The surface we are looking at belongs to Immunity protein 53, and it consists of one face of a helix, a neighbouring strand and the loops around them. Our binder, a nanobody, lies across it. Every structure and binding effect here, however believable, is computed rather than measured.

The target: MIVRGWSNGSPRLSGAGYGLRLSAADRDQHFRREWTFVEIDLGPYGMTNVALSASFWRTCIELRCADVGHWLVAQQLAPWPKGAPPHLNLEHLGDARFRLTNQK

The starting nanobody: QLQLVESGGGLVQPGGSLRLSCEASGFTFRRIVDYWYRQAPGKQRELVAFIFGDGYTQYADSVKGRFTISRDNAKNTVYLQMNSLRPEDTAIYYCVTLVYRGGRWGEYWGKGTPVTVSS

Predicted complex (target, then binder):
Amino acid sequence: MIVRGWSNGSPRLSGAGYGLRLSAADRDQHFRREWTFVEIDLGPYGMTNVALSASFWRTCIELRCADVGHWLVAQQLAPWPKGAPPHLNLEHLGDARFRLTNQK
Amino acid sequence: QLQLVESGGGLVQPGGSLRLSCEASGFTFRRIVDYWYRQAPGKQRELVAFIFGDGYTQYADSVKGRFTISRDNAKNTVYLQMNSLRPEDTAIYYCVTLVYRGGRWGEYWGKGTPVTVSS
């Protein structure tokens, strides 16, 4: 699935305040309500766990994770201009496991 | 212990120059990116410039053409050359590094070095 980079109003350059934003359609297709977290494979930067907040199932469909933010920095994708977030590939590997890759 | 120590700050007249240094010690691994940040009194911290391990650099619009970030890997030191200084450049300048080691991310900050640009 194609996802967008997300940042809060005051992201730290180290990655804190970053994450991924999904569509409601992709959330409903790839995520289950009984999950409390998912695992994301960041390739050479290892695996990270991302909590599914209550807002994830409402209007703020965001996977918030500092390690995703670190990954975005390491990919030279963060920081980005306001209104121009990067587009990324989040591959569903099965169960609650995903892989994040940079589209080149 | 991993440490970053800034130096080279001080008082300078408008139009003057300063070179900030950030010496890193206790690092036994690759740094992903080095930053210079600044914070003026009563203002939010802002990014000034950054440099990646491959030499890729970026600058805030307010400092483009006046400031240059560089790195000397043999000395484990990052520099910020500041030319054509303005009163608006007055701030505490921080160096920051992002590292990945032993399966973990680390963000390390120096204590800061003050820069005052005034007549």
């Amino acid at each position: 699935m194609i996802v967008r980079g997300w940042s809060n109003g005051s992201p730290r350059l180290s990655g804190a305040g970053y994450g991924l934003r999904l569509s409601a359609a992709d959330r409903d297709q790839h995520f289950r309500r009984e999950w409390t977290f998912v695992e994301i494979d960041l390739g050479p930067y290892g695996m990270t766990n991302v909590a599914l907040s209550a807002s994830f199932w409402r209007t703020c469909i965001e996977l918030r994770c500092a390690d995703v933010g670190h990954w975005l920095v390491a990919q030279q994708l963060a920081p980005w201009p306001k209104g121009a977030p990067p587009h990324l590939n989040l591959e569903h590997l099965g169960d609650a496991r995903f892989r994040l890759t940079n589209q080149k | 212990q991993l440490q970053l120590v800034e130096s080279g700050g001080g008082l300078v007249q408008p139009g003057g120059s300063l070179r900030l240094s950030c010496e890193a010690s206790g690092f036994t691994f690759r740094r992903i990116v080095d930053y210079w940040y600044r914070q003026a009194p009563g203002k939010q911290r802002e990014l000034v410039a950054f440099i990646f391990g491959d030499g890729y650099t970026q600058y805030a619009d307010s400092v483009k053409g006046r400031f240059t970030i560089s790195r000397d890997n043999a000395k484990n030191t990052v520099y910020l050359q500041m030319n054509s200084l303005r009163p608006e450049d007055t701030a505490i300048y921080y160096c920051v590094t992002l590292v990945y080691r032993g399966g973990r991310w680390g963000e390390y900050w120096g204590k800061g070095t003050p820069v005052t640009v005034s007549s």

Numbering runs sequentially along each chain, without an antibody scheme. Each variant is built on the current lead, meaning the best design so far.

We begin with Tyr35→Met in CDR1 and Glu107→Tyr in CDR3. It seems from the prediction that this variant binds less strongly than the starting design. The original side chains rest against a target loop, Tyr35 on Leu13 and Glu107 on Ser14. The variant cannot be placed reliably, and we cannot say which substitution is responsible.

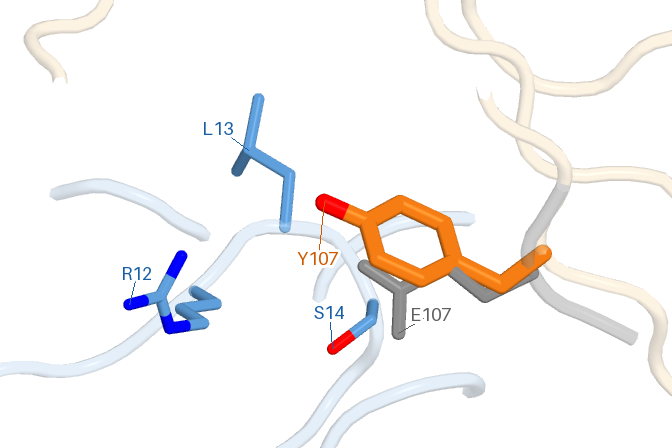
Glu107→Tyr beside target Leu13 and Ser14, with the old side chain gray, the new one orange and target residues blue. Only one of the repeated predictions is pictured each time, with dashes for its possible hydrogen bonds; some don't hold up in repeat predictions, and the text doesn't count them.

With Trp105→Phe in CDR3, the binder's predicted hold loosens. The tryptophan spans the target's strand and helix, touching Tyr45, Asp67, His70 and Ala74. Phenylalanine yields no dependable complex, perhaps because its smaller ring covers too little in this design.

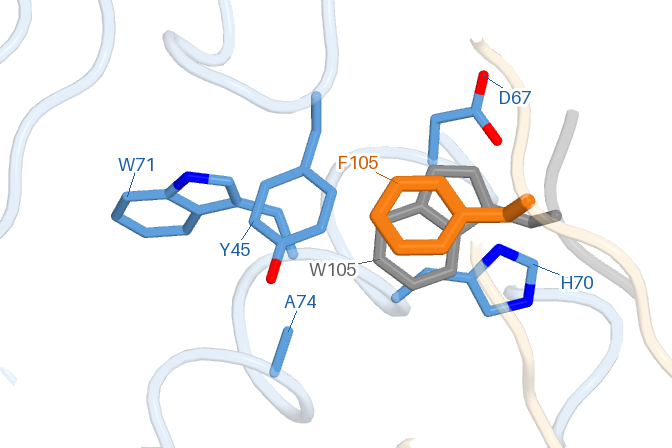
Trp105→Phe among target Tyr45, Asp67, His70 and Ala74.

The computed affinity conferred by Asp34→Thr in CDR1 with Tyr100→Phe in CDR3 trails that of the current lead. Asp34 has no lasting contact, while Tyr100 lies against target Tyr45 and hydrogen-bonds to its backbone. Phenylalanine cannot make that bond, but with two changes and an uncertain pose, the cause stays open.

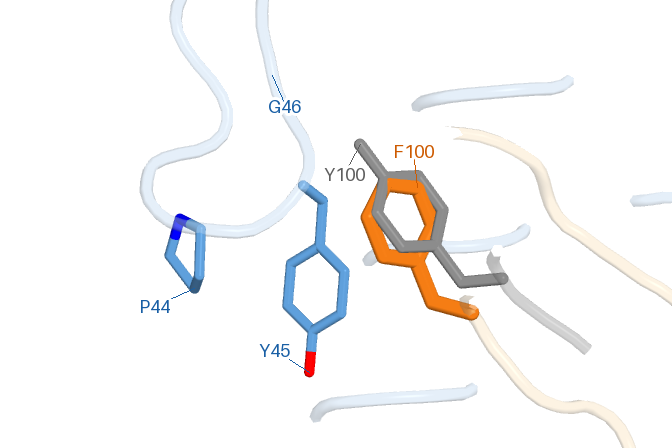
Tyr100→Phe near target Pro44, Tyr45 and Gly46.

We examine binding for Trp105→Asn, and the predicted result is a loss relative to the current lead. No clear pose emerges. A small polar amide is presumably a poor replacement for a broad ring lying across target Tyr45 and the helix.

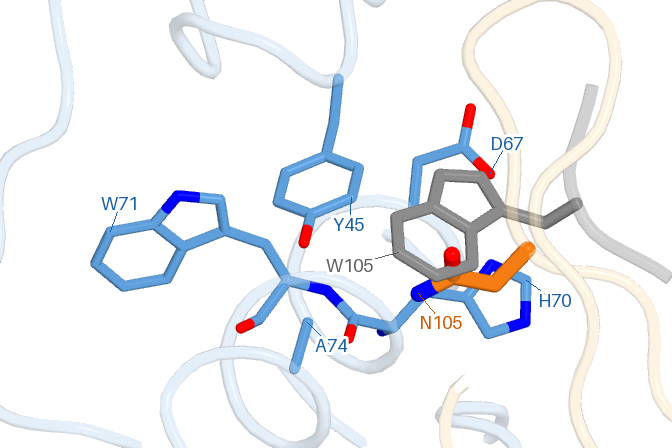
Trp105→Asn, laid onto the earlier pose, near target Tyr45 and His70.

Put simply, Tyr35→Arg with Tyr100→Met makes the modelled binder stick less tightly. The rings that meet target Leu13 and Tyr45 both give way to flexible chains, one of them charged. Either could cost packing, though the placement is too uncertain to tell.

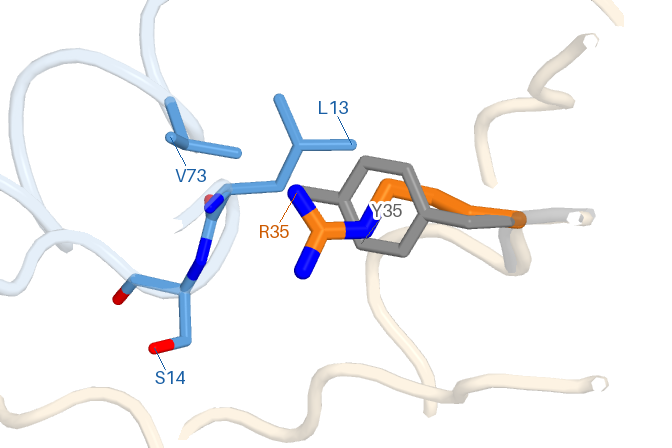
Tyr35→Arg, laid onto the earlier pose, near target Leu13, Ser14 and Val73.

It seems that the Phe52→Tyr variant, changed in CDR2, binds far more strongly in the model than the current lead. The ring keeps its contacts with target Val73 and Gln76, and the added hydroxyl hydrogen-bonds to the backbone of Val73. That bond probably anchors the ring at the end of the helix without sacrificing any packing. We carry Tyr52 forward.

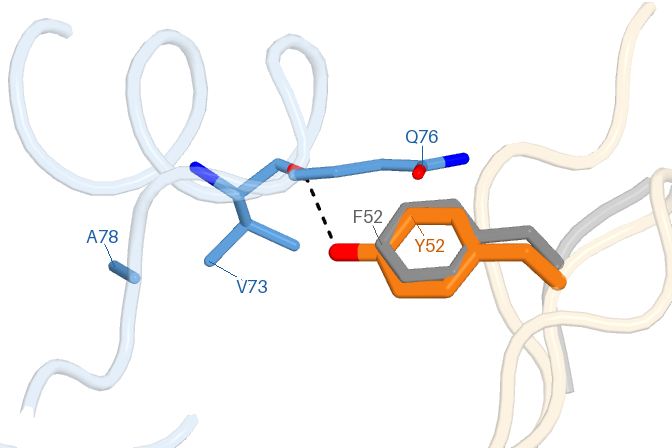
Phe52→Tyr beside target Val73, Gln76 and Ala78.

With Trp105→Met and Glu107→Lys, the predicted hold loosens sharply. In the current lead, Trp105 touches target Trp71 as well as its earlier partners, and Glu107 still meets target Ser14. The variant removes the ring and reverses a charge at once, and it has no trustworthy pose to help us separate the effects.

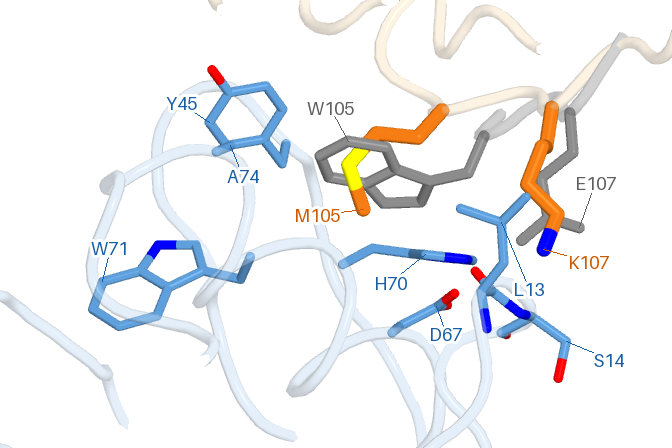
Trp105→Met and Glu107→Lys, laid onto the earlier pose, near target Ser14, Tyr45 and His70.

The expected affinity conferred by Tyr52→His with Tyr100→His falls far below that of the current lead. Each tyrosine combines packing with a hydrogen bond to the target's backbone, at Val73 and Tyr45 respectively. Histidine is shorter and may not reach, but the model offers no settled complex to check.

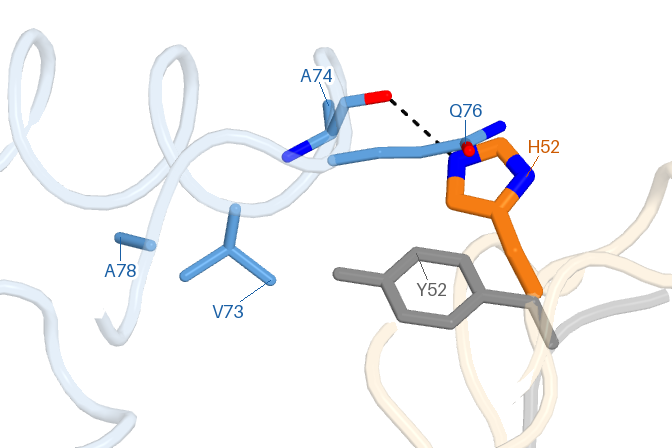
Tyr52→His beside target Val73, Ala74 and Gln76.

For Val33→Ile in CDR1 with Tyr52→Leu, the computed result is a large loss of binding. Val33 only grazes target Val73, whereas Tyr52 both packs against it and bonds to it. Leucine has neither ring nor hydroxyl, which makes it a natural suspect, although the pose is unresolved and the bulkier isoleucine could also contribute.

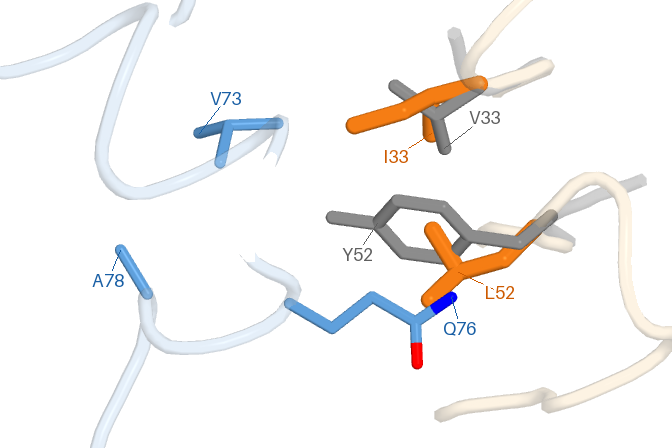
Tyr52→Leu and Val33→Ile, laid onto the earlier pose, near target Val73 and Gln76.

Put simply, Glu107→Ile is predicted to make this binder stick more tightly. The contact moves from target Ser14 to its neighbour Leu13. A branched hydrocarbon likely suits that leucine, joining the binder's Tyr35 and Tyr37 in shielding it from water. Ile107 joins Tyr52 in the current lead.

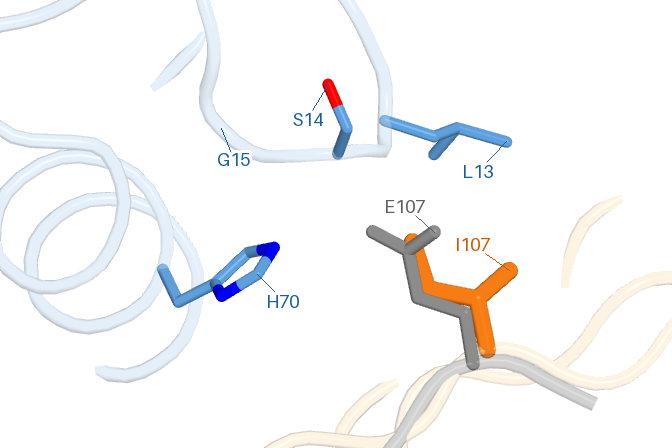
Glu107→Ile near target Leu13, Ser14 and His70.

Now Trp105→Phe is made on this new background, and it seems, by prediction, to bind far less strongly than the current lead. The smaller ring keeps target Tyr45 and His70 and picks up Asp67, but gives up Trp71 and Ala74. Elsewhere, binder Phe50 leaves target Pro79, and binder Trp109 leaves target Leu13. The disturbance apparently spreads beyond the substituted position.

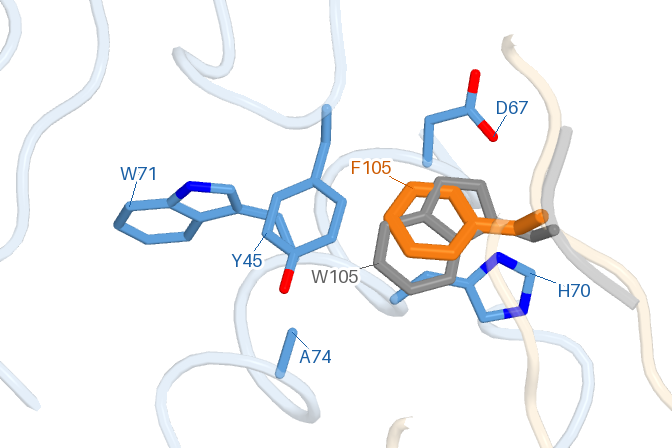
Trp105→Phe among target Tyr45, His70, Trp71 and Ala74.

With Tyr56→Asn in CDR2, the modelled hold loosens. Ring packing against target Gln76 is exchanged for a hydrogen bond to the same residue. Meanwhile binder Tyr52 switches its backbone bond from target Val73 to Ala78, and binder Trp105 loses target Ala74. The new bond seems not to repay the lost packing and altered seating.

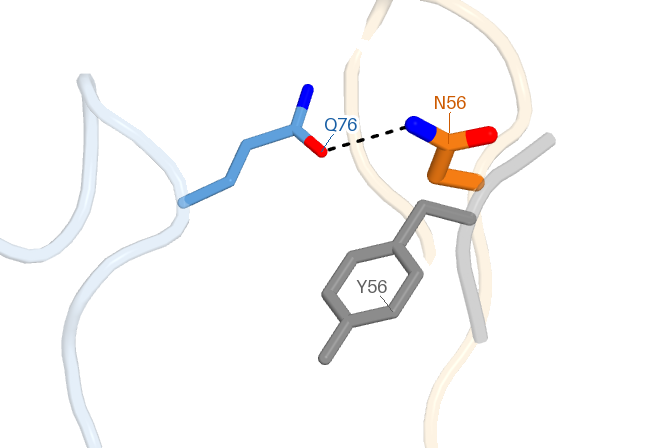
Tyr56→Asn beside target Gln76.

The predicted affinity conferred by Val33→Ala trails that of the current lead by a wide margin. No reliable pose remains, and valine's faint contact with target Val73 does not explain so large an effect. It may instead support the shape of the binder's own loops.

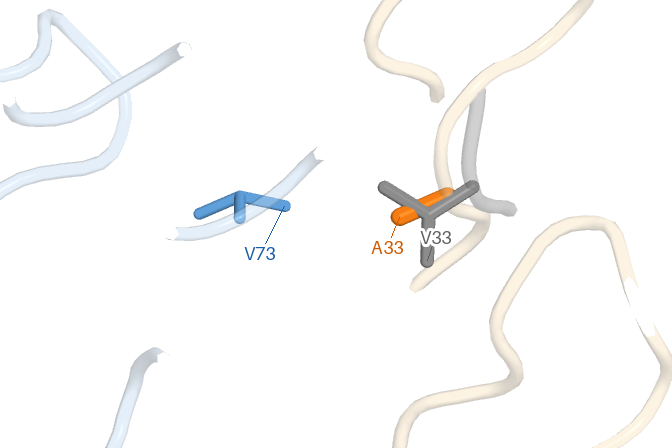
Val33→Ala near target Val73.

We examine binding for Gln58→Gly in CDR2 together with Trp105→Phe, and the computed result is a gain over the current lead. Phe105 again meets target Tyr45, Asp67 and His70 while giving up Trp71 and Ala74, and binder Phe50 again loses target Pro79. This time, however, binder Trp109 stays on target Leu13.

Trp105→Phe alone does far worse on this same lead, so Gly58 makes the difference between those two variants. Yet neither glutamine nor glycine there holds a steady target contact. Glycine may let the backbone adjust, but that is conjecture, and we have not seen it without Phe105. Both substitutions go forward.

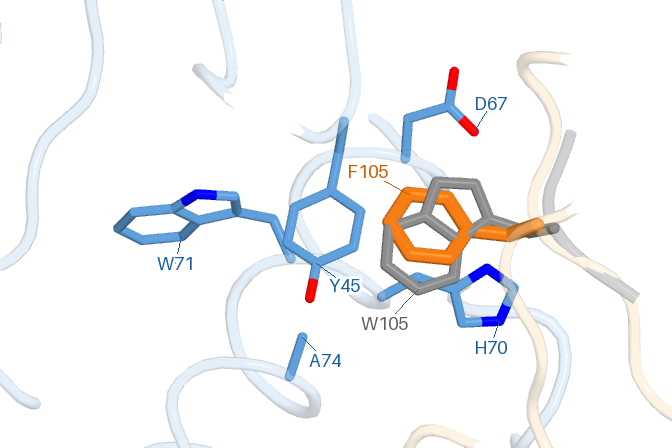
Trp105→Phe beside target Tyr45, Asp67 and His70.

Put simply, Tyr100→Phe makes the binder stick more tightly in the model. The hydrogen bond to the backbone of target Tyr45 disappears, while the ring stays against that residue. Perhaps the bond does not repay the cost of stripping water from the hydroxyl. The earlier loss with this substitution involves Asp34→Thr and a different background, so it is a poor guide here. We keep Phe100.

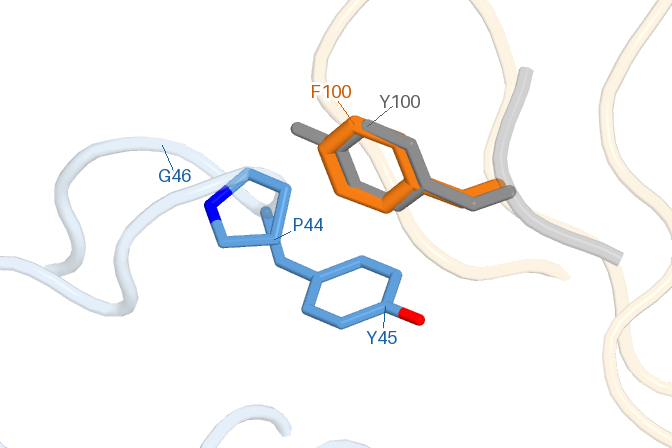
Tyr100→Phe beside target Pro44, Tyr45 and Gly46.

It seems that the Phe100→Val variant, as modelled, binds far less strongly than the current lead. Valine still touches target Tyr45, and binder Val96 even gains a contact with target Leu13. But a short branched side chain probably cannot match the broad surface that one aromatic ring offers another.

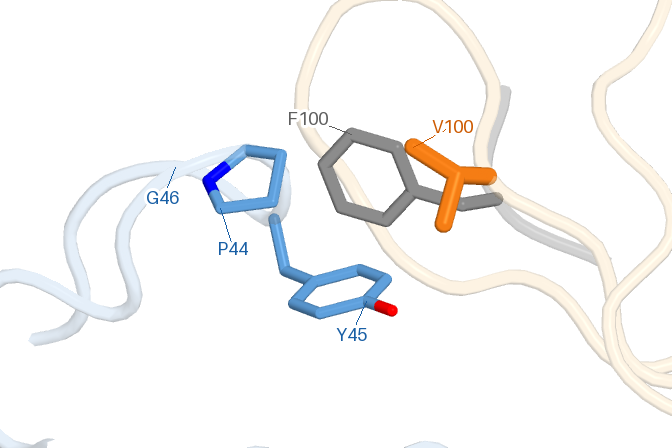
Phe100→Val beside target Pro44, Tyr45 and Gly46.

The best design therefore carries Phe52→Tyr, Gln58→Gly, Tyr100→Phe, Trp105→Phe and Glu107→Ile. It is predicted to bind far better than the start, with a confidently modelled interface.

Its sequence: QLQLVESGGGLVQPGGSLRLSCEASGFTFRRIVDYWYRQAPGKQRELVAFIYGDGYTGYADSVKGRFTISRDNAKNTVYLQMNSLRPEDTAIYYCVTLVFRGGRFGIYWGKGTPVTVSS

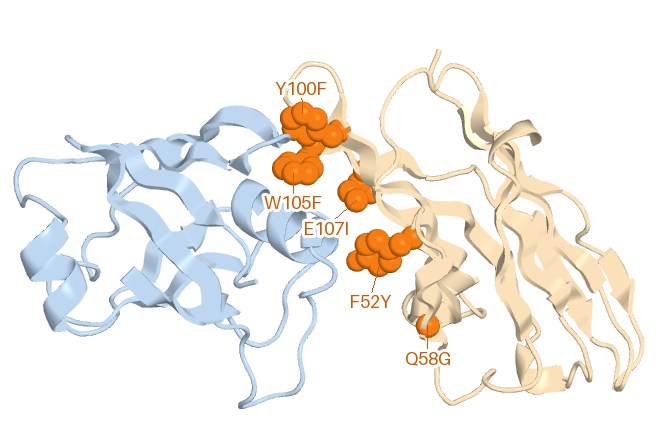
The whole final complex, with the target pale blue, the binder pale orange and side chains that differ from the start as orange spheres.

So what does this target want? At the end of its helix, the predictions favor a tyrosine at binder position 52, packing against target Val73 and Gln76 while bonding to the Val73 backbone. Beside it, binder Asp54 hydrogen-bonds to Gln76, and a ring at binder position 56 does better than a small amide. Around target Leu13, they favor nonpolar surface, from binder Ile107 alongside Tyr35, Tyr37 and Trp109.

At target Tyr45 and the adjoining helix face, they favor aromatic rings: phenylalanine at binder position 100, and at 105 either tryptophan or, in company with Gly58, phenylalanine. Binder Arg30 adds a hydrogen bond to Tyr45, while binder Ile32 and Leu98 cover the helix. The predictions argue against replacing those rings with small or polar side chains, trimming binder Val33 to alanine, or giving up packing just to gain a hydrogen bond.